# Reading a minibinder's interface with a KTSC domain-containing protein

The target, a KTSC domain-containing protein from Methylobacterium: MPKTVTVTLSTPIEGHGAPITQLVFRPPVWRDILPVGEPFTVHRSADGVYFYADNAEAFSHYLETCLVEPAEYSLVESQVGPADTIKAKEVIRDFFIPAAPEGGGSTTSQTSSSSSAAGSPPV

The starting binder, 64 residues long: HEPATPAEQRLFFIVYRVVMRVFRERGILSEELPQRVIGKTAREVEEKGLSDEEIADFTRRLLQ

Computed backbone of the complex, before any changes:
């Protein structure tokens, strides 16, 4: 069962009946990812400072295609303000951040020791 | 600027997760502040090899 993430809205928005108080996102799957790729890239400045650059078109795509609740994206797109937009973008970005290795030692074998592309774009 | 290498990306992801944990603990919502904090913290981690708790402590000091 795919893990969804819930964003509690700081400012509830109007639904067709009761107010909408939260957004629910699912992780993207292959069909969602192939058209636009990663929503951000990691860079290093000449001074050695790390930063990430968001791709606004990709974020717009993922915010729409990964939204589970409410079912109607137009309600979200027309009413959600800046603070809750930051929250939602963090959820989308987190889907593309590899999780830390889990404790429990359930690894059976390592597939490769030095595959250089393994930690790059999400699949 | 230059795209990060795979090793640099792995470092970035570690720092990002810890820094954003601190931001969530403090309820700070900002587009730009995490960028600055992650950038400074990742450079510190690269130079000194900080643990997750040291990254968190460094982040908290930058947020004072």
């Amino acid at each position: 069962m795919p893990k969804t993430v819930t964003v509690t809205l700081s400012t509830p928005i109007e639904g067709h009946g009761a107010p909408i108080t939260q957004l629910v996102f699912r992780p993207p799957v292959w069909r969602d990812i192939l058209p636009v790729g990663e929503p951000f890239t990691v860079h290093r400045s000449a001074d050695g400072v790390y930063f990430y650059a968001d791709n606004a078109e990709a974020f717009s795509h993922y915010l729409e295609t990964c939204l589970v609740e409410p079912a109607e994206y137009s309600l979200v797109e027309s009413q959600v303000g800046p603070a809750d937009t930051i929250k939602a973008k963090e959820v989308i970005r987190d889907f593309f951040i590899p999780a830390a290795p889990e404790g429990g030692g359930s690894t059976t074998s390592q597939t490769s020791s030095s595959s250089s592309a393994a930690g790059s774009p999400p699949v | 600027h230059e795209p990060a290498t795979p090793a640099e990306q792995r470092l970035f992801f570690i720092v990002y997760r810890v820094v954003m944990r601190v931001f969530r603990e403090r309820g700070i919502l900002s587009e730009e502040l995490p960028q600055r904090v992650i950038g400074k913290t990742a450079r510190e981690v690269e130079e000194k090899g900080l643990s997750d708790e040291e990254i968190a402590d460094f982040t908290r000091r930058l947020l004072q």

The site combined the target's strands, around V42, R44, Y50 and Y52, with its helical surface from A83 to D94 and the loop beyond. The binder's N-terminal loop and helix 2 lay against the strands, while helix 1 spanned both surfaces. All structures and outcomes here were computed predictions, not measurements.

Each variant was built on and compared with the reference, the best design up to that point. Residues belong to the binder unless marked as the target's.

## Helix 2 and the loops

Variant 1 changed I to R at position 38 and R to H at position 43, and ranked far worse. I38 had grazed target Y52, and R43 had hydrogen-bonded to the backbone of target D47. The variant could not be placed reliably, so no new contacts could explain the drop.

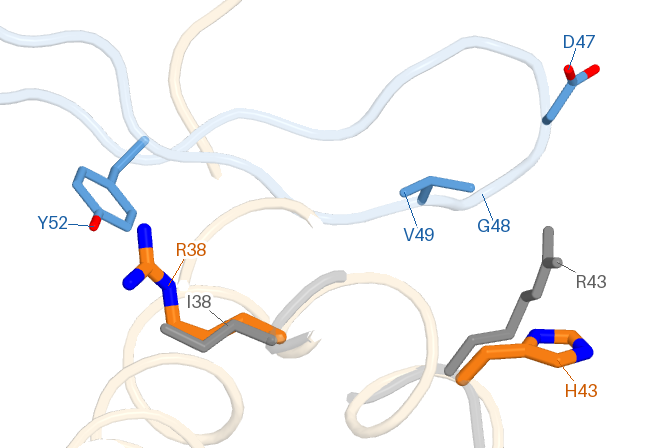
I to R at position 38 and R to H at position 43, overlaid on the earlier pose, with old side chains gray, new ones orange, and target D47, G48, V49 and Y52 blue. The close-ups each come from a single predicted structure, whose polar contacts are dashed; only those that persist from model to model count as bonds in the text.

Variant 2, with P to I at position 6 and G to L at position 39, ranked worse. Neither residue at position 6 held a lasting contact. G39 had brushed target V49 and Y50, whereas leucine packed against that valine. The contacts alone did not explain the decline.

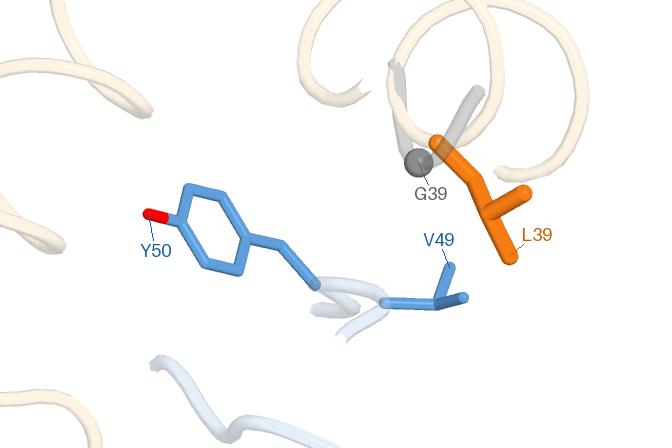
G to L at position 39, beside target V49 and Y50.

Changing A to E at position 4 and E to V at position 31 made variant 3 rank far worse. Position 4 traded its backbone pairing with target V42 for a hydrogen bond to target R44's backbone, and E2 lost its own pairing. V31 could not keep the salt bridge to target K89. Either disruption may have mattered.

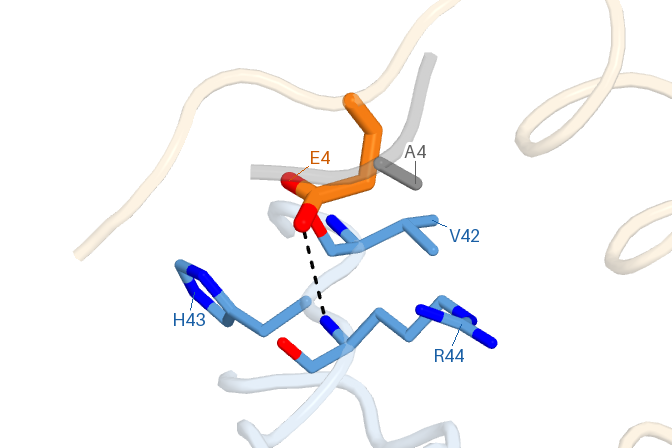
A to E at position 4, with target V42, H43 and R44.

## Along the target's helical surface and loop

Variant 4 carried R to D at position 17 and Q to M at position 35. It ranked worse. R17 had rested against target I97 and A100 and hydrogen-bonded to target P98's backbone; aspartate kept none of this. Methionine preserved packing but, lacking a side-chain amide, lost the bond to target Y52's backbone. The binder also shifted.

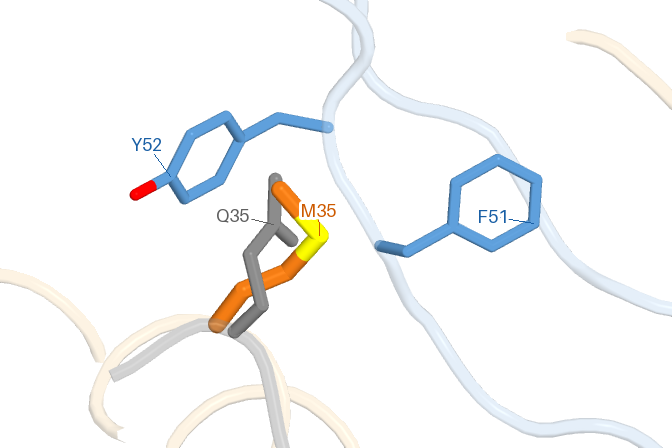
Q to M at position 35, near target F51 and Y52, with the old binder overlaid on the new pose.

With R to Y at position 24 and L to K at position 29, variant 5 ranked far worse. R24's salt bridge to target D94 disappeared, as did L29's packing against target A83 and K87. Neither replacement found a stable partner. The binder moved and R17 reached target D94, apparently without making up the loss.

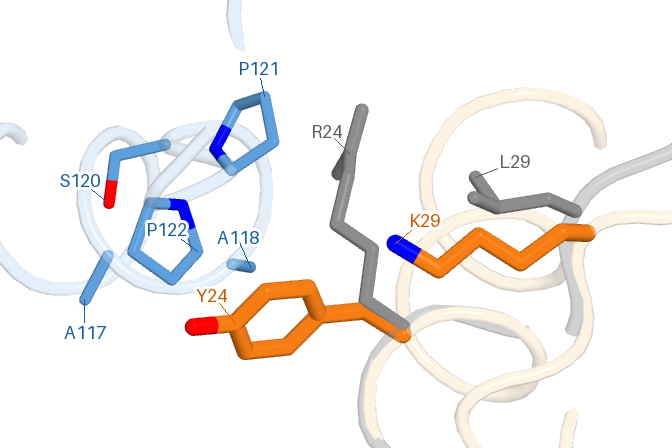
R to Y at position 24 and L to K at position 29, with target A117, A118 and S120 to P122, and the old binder overlaid on the new pose.

## Across the strands and their surroundings

Variant 6 combined E to R at position 2 with R to Q at position 43 and ranked better, becoming the reference. R2 kept the backbone pairing with target R44 and added packing against it, despite their like charges. Q43 retained the bond to target D47's backbone and settled against target G48 and V49. Extra packing around preserved hydrogen bonds plausibly helped.

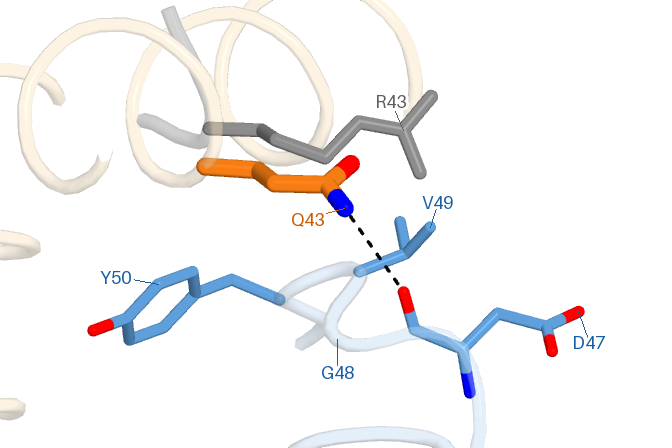
R to Q at position 43, with target D47 through Y50.

Variant 7, changing F to R at position 12 and L to E at position 29, ranked far worse. F12 had nestled among target V42, Y50 and Y52, and L29 against target A83, I86 and K87. No trustworthy placement emerged, perhaps because charged groups suited these packing sites poorly.

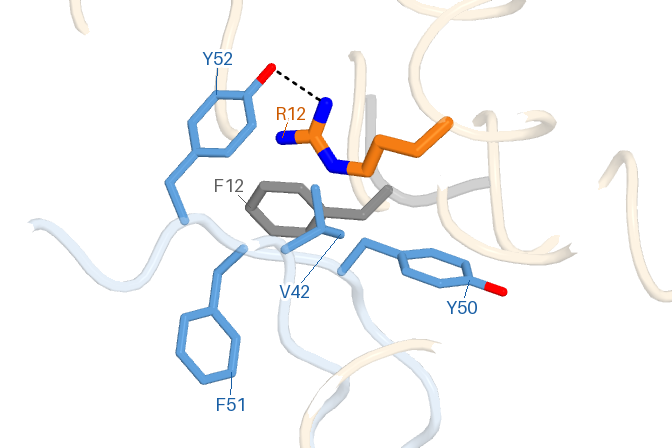
F to R at position 12, with target V42, Y50, F51 and Y52.

In variant 8, R to E at position 17 and E to Q at position 31 gave a worse ranking. This acid at position 17 also lost hold of the target's loop. Neutral Q31 removed a like-charge encounter with target D54 but gave up the salt bridge to target K89.

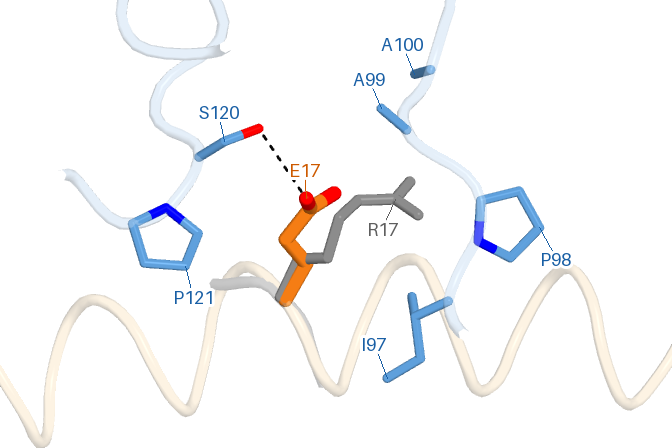
R to E at position 17, with target I97 through A100, S120 and P121.

Variant 9 changed P to L at position 3 and Q to N at position 35. It ranked better, and both changes were carried forward. Proline had only skimmed the strand, whereas leucine packed against target T41 and H43, a possible source of the gain. The shorter amide at position 35 kept both its packing and its bond to target Y52's backbone.

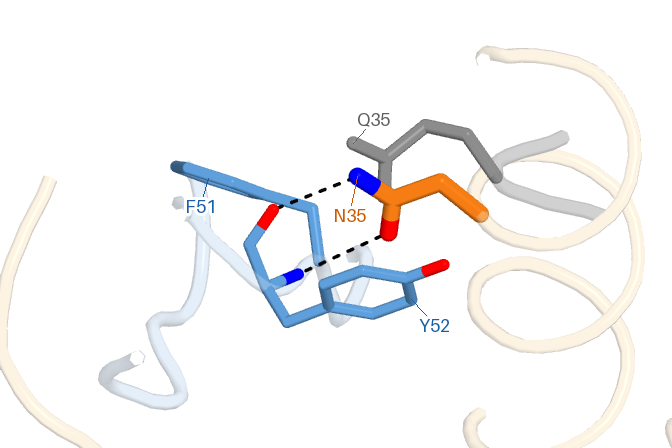
Q to N at position 35, beside target F51 and Y52.

## Around the target's Y50 and Y52

Variant 10 paired R to P at position 24 with A to L at position 42 and ranked far worse. The salt bridge from position 24 to target D94 vanished, as did M20's packing against target E90; proline may also have distorted helix 1. Leucine touched target Y50 as alanine had, gaining no new partner.

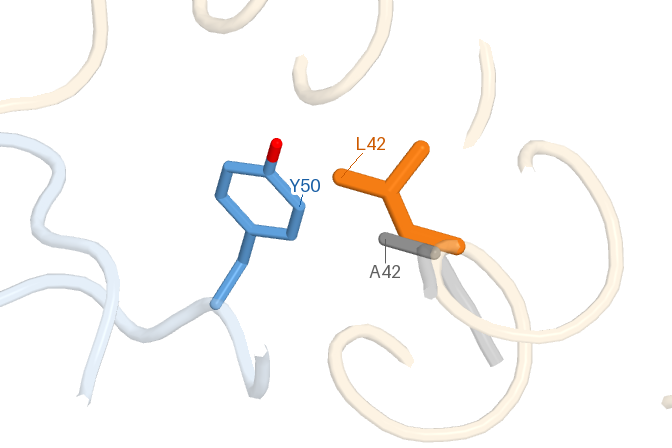
A to L at position 42, beside target Y50.

G to M at position 39 and E to W at position 46 left variant 11 ranking far worse. Methionine added packing against target V49 and F51. Tryptophan stayed against target Y50 but lost glutamate's hydrogen bond to it and the salt bridge to target R44. Lost polar contacts, crowding or both could have been responsible.

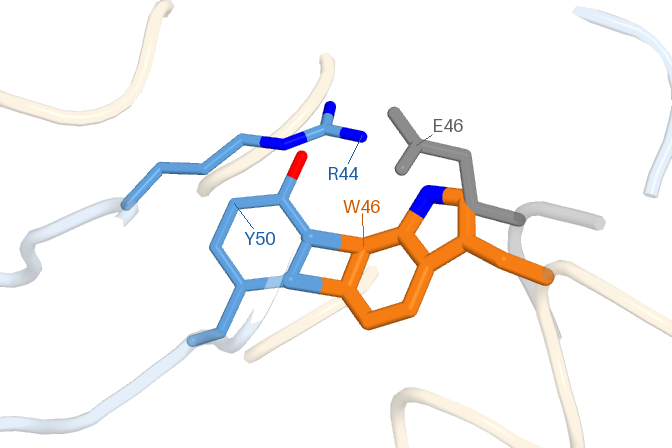
E to W at position 46, with target R44 and Y50.

Variant 12, with Y to L at position 16 and R to S at position 17, ranked worse. Leucine still met target Y52 and I97 but no longer reached target R93. Serine hydrogen-bonded to target A100's backbone, replacing arginine's broader hold on that loop. The smaller side chains probably covered this surface less well.

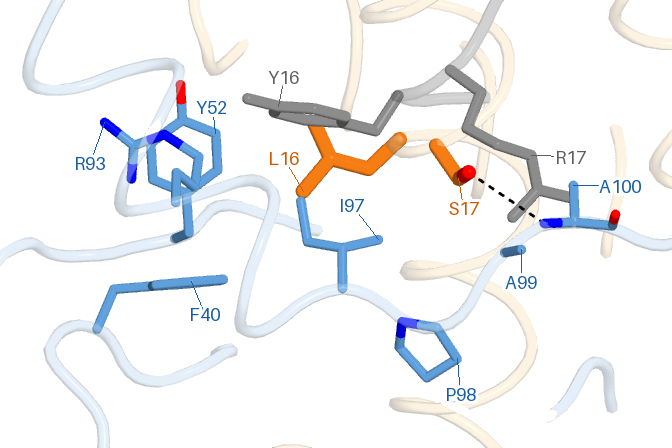
Y to L at position 16 and R to S at position 17, with target F40, Y52, R93 and I97 through A100.

Variant 13 changed F to L at position 12 and N to P at position 35, and ranked worse. Leucine kept target V42 and Y50 but lost target Y52. Proline, unable to donate a hydrogen bond, gave up the link to target Y52's backbone, and its position no longer packed against target F51.

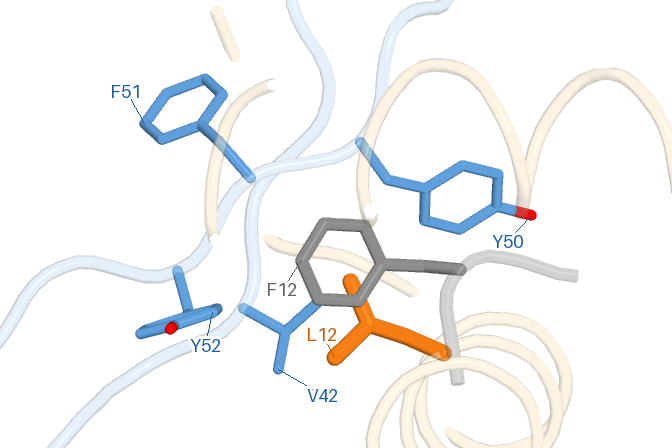
F to L at position 12, among target V42, Y50, F51 and Y52.

With F to M at position 13 and G to L at position 39, variant 14 ranked far worse. F13 had bridged target F40, I97 and P98. The new placement was too uncertain to interpret, although bulk at position 39 had again accompanied a decline.

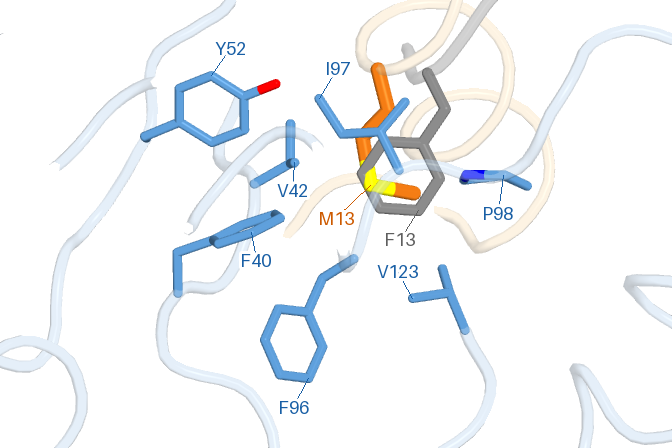
F to M at position 13, with target residues including F40, I97 and P98.

Variant 15 carried N to Q at position 35 and G to A at position 39. It ranked about level, and the reference stayed. Glutamine kept the bond to target Y52's backbone, and alanine, like glycine, only grazed target V49 and Y50. This suggested that either amide and a small residue at position 39 were tolerated.

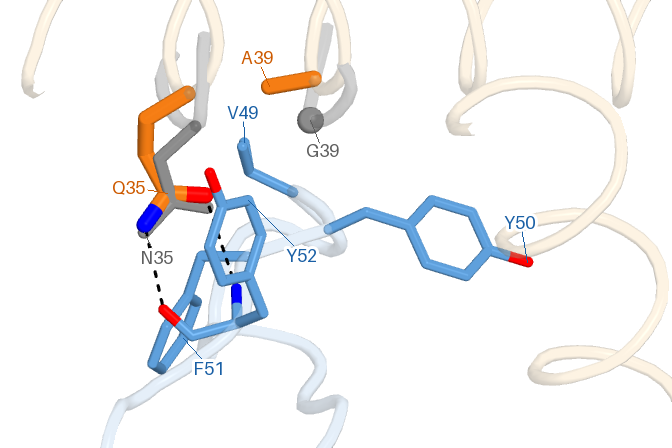
N to Q at position 35 and G to A at position 39, with target V49 through Y52.

## Beside the target's V42

Variant 16 changed Q to R at position 9 and E to K at position 47. It ranked better and became the reference. R9 maintained glutamine's packing against target V42 and added a salt bridge to target E38, while position 47 had no lasting contact before or after. The bridge was a plausible explanation, though neither change was tested alone.

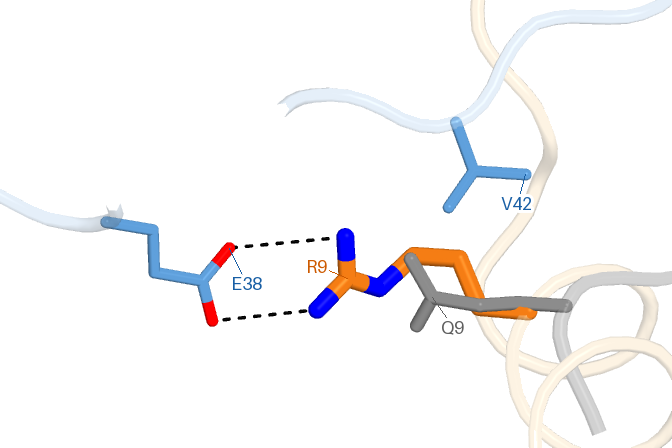
Q to R at position 9, with target E38 and V42.

Variant 17, with A to V at position 4 and P to K at position 34, ranked worse. Valine kept the backbone pairing and added packing against target H43 and Y50. Where proline had brushed target Y52, lysine formed a salt bridge with target E90. However, R9 and F13 lost target V42, and F12 lost target F51, so the local gains may have cost helix 1 its fit.

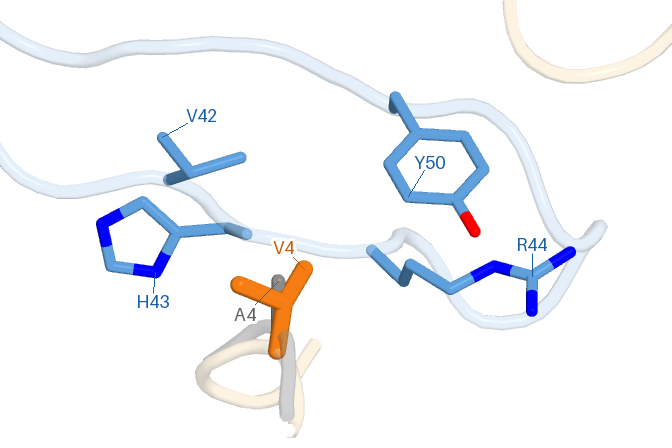
A to V at position 4, with target V42, H43, R44 and Y50.

## The whole interface

The best design was variant 16, which ranked far better than the start and had a confidently predicted interface. It had acquired R2, L3, R9, N35, Q43 and K47.

Its sequence: HRLATPAERRLFFIVYRVVMRVFRERGILSEELPNRVIGKTAQEVEKKGLSDEEIADFTRRLLQ

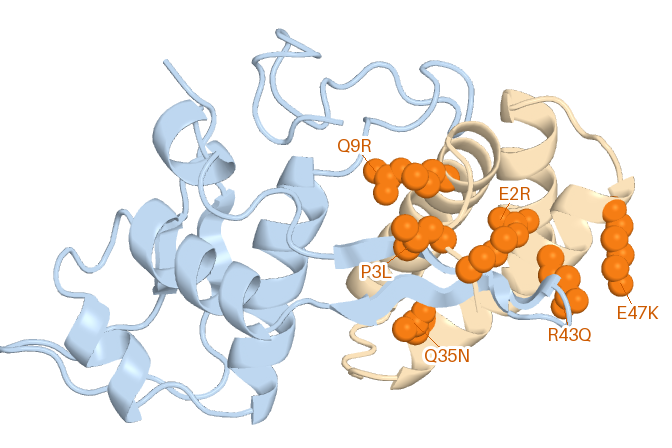
The final complex, with the target pale blue, the binder pale orange and side chains differing from the start as orange spheres.

Because changes came in pairs, preferences at single positions remained inferences. The predictions favored an aromatic center of F12, F13 and Y16, spanning the target's strands and its I97 region, with hydrophobic L29 on the helical surface. Along the strands, they favored backbone pairing at positions 2 and 4, leucine at 3, alanine at 4, and amides at 35 and 43 that reached the target's backbone.

Around that center, they favored complementary charges: R9 with target E38, R24 with target D94, E31 with target K89 and E46 with target R44, plus a long R17 against the target's loop. They disfavored bulk at position 39, charge at 12 or 29, acids at 17, proline at 24 or 35, and extra packing gained at the expense of established hydrogen bonds or salt bridges.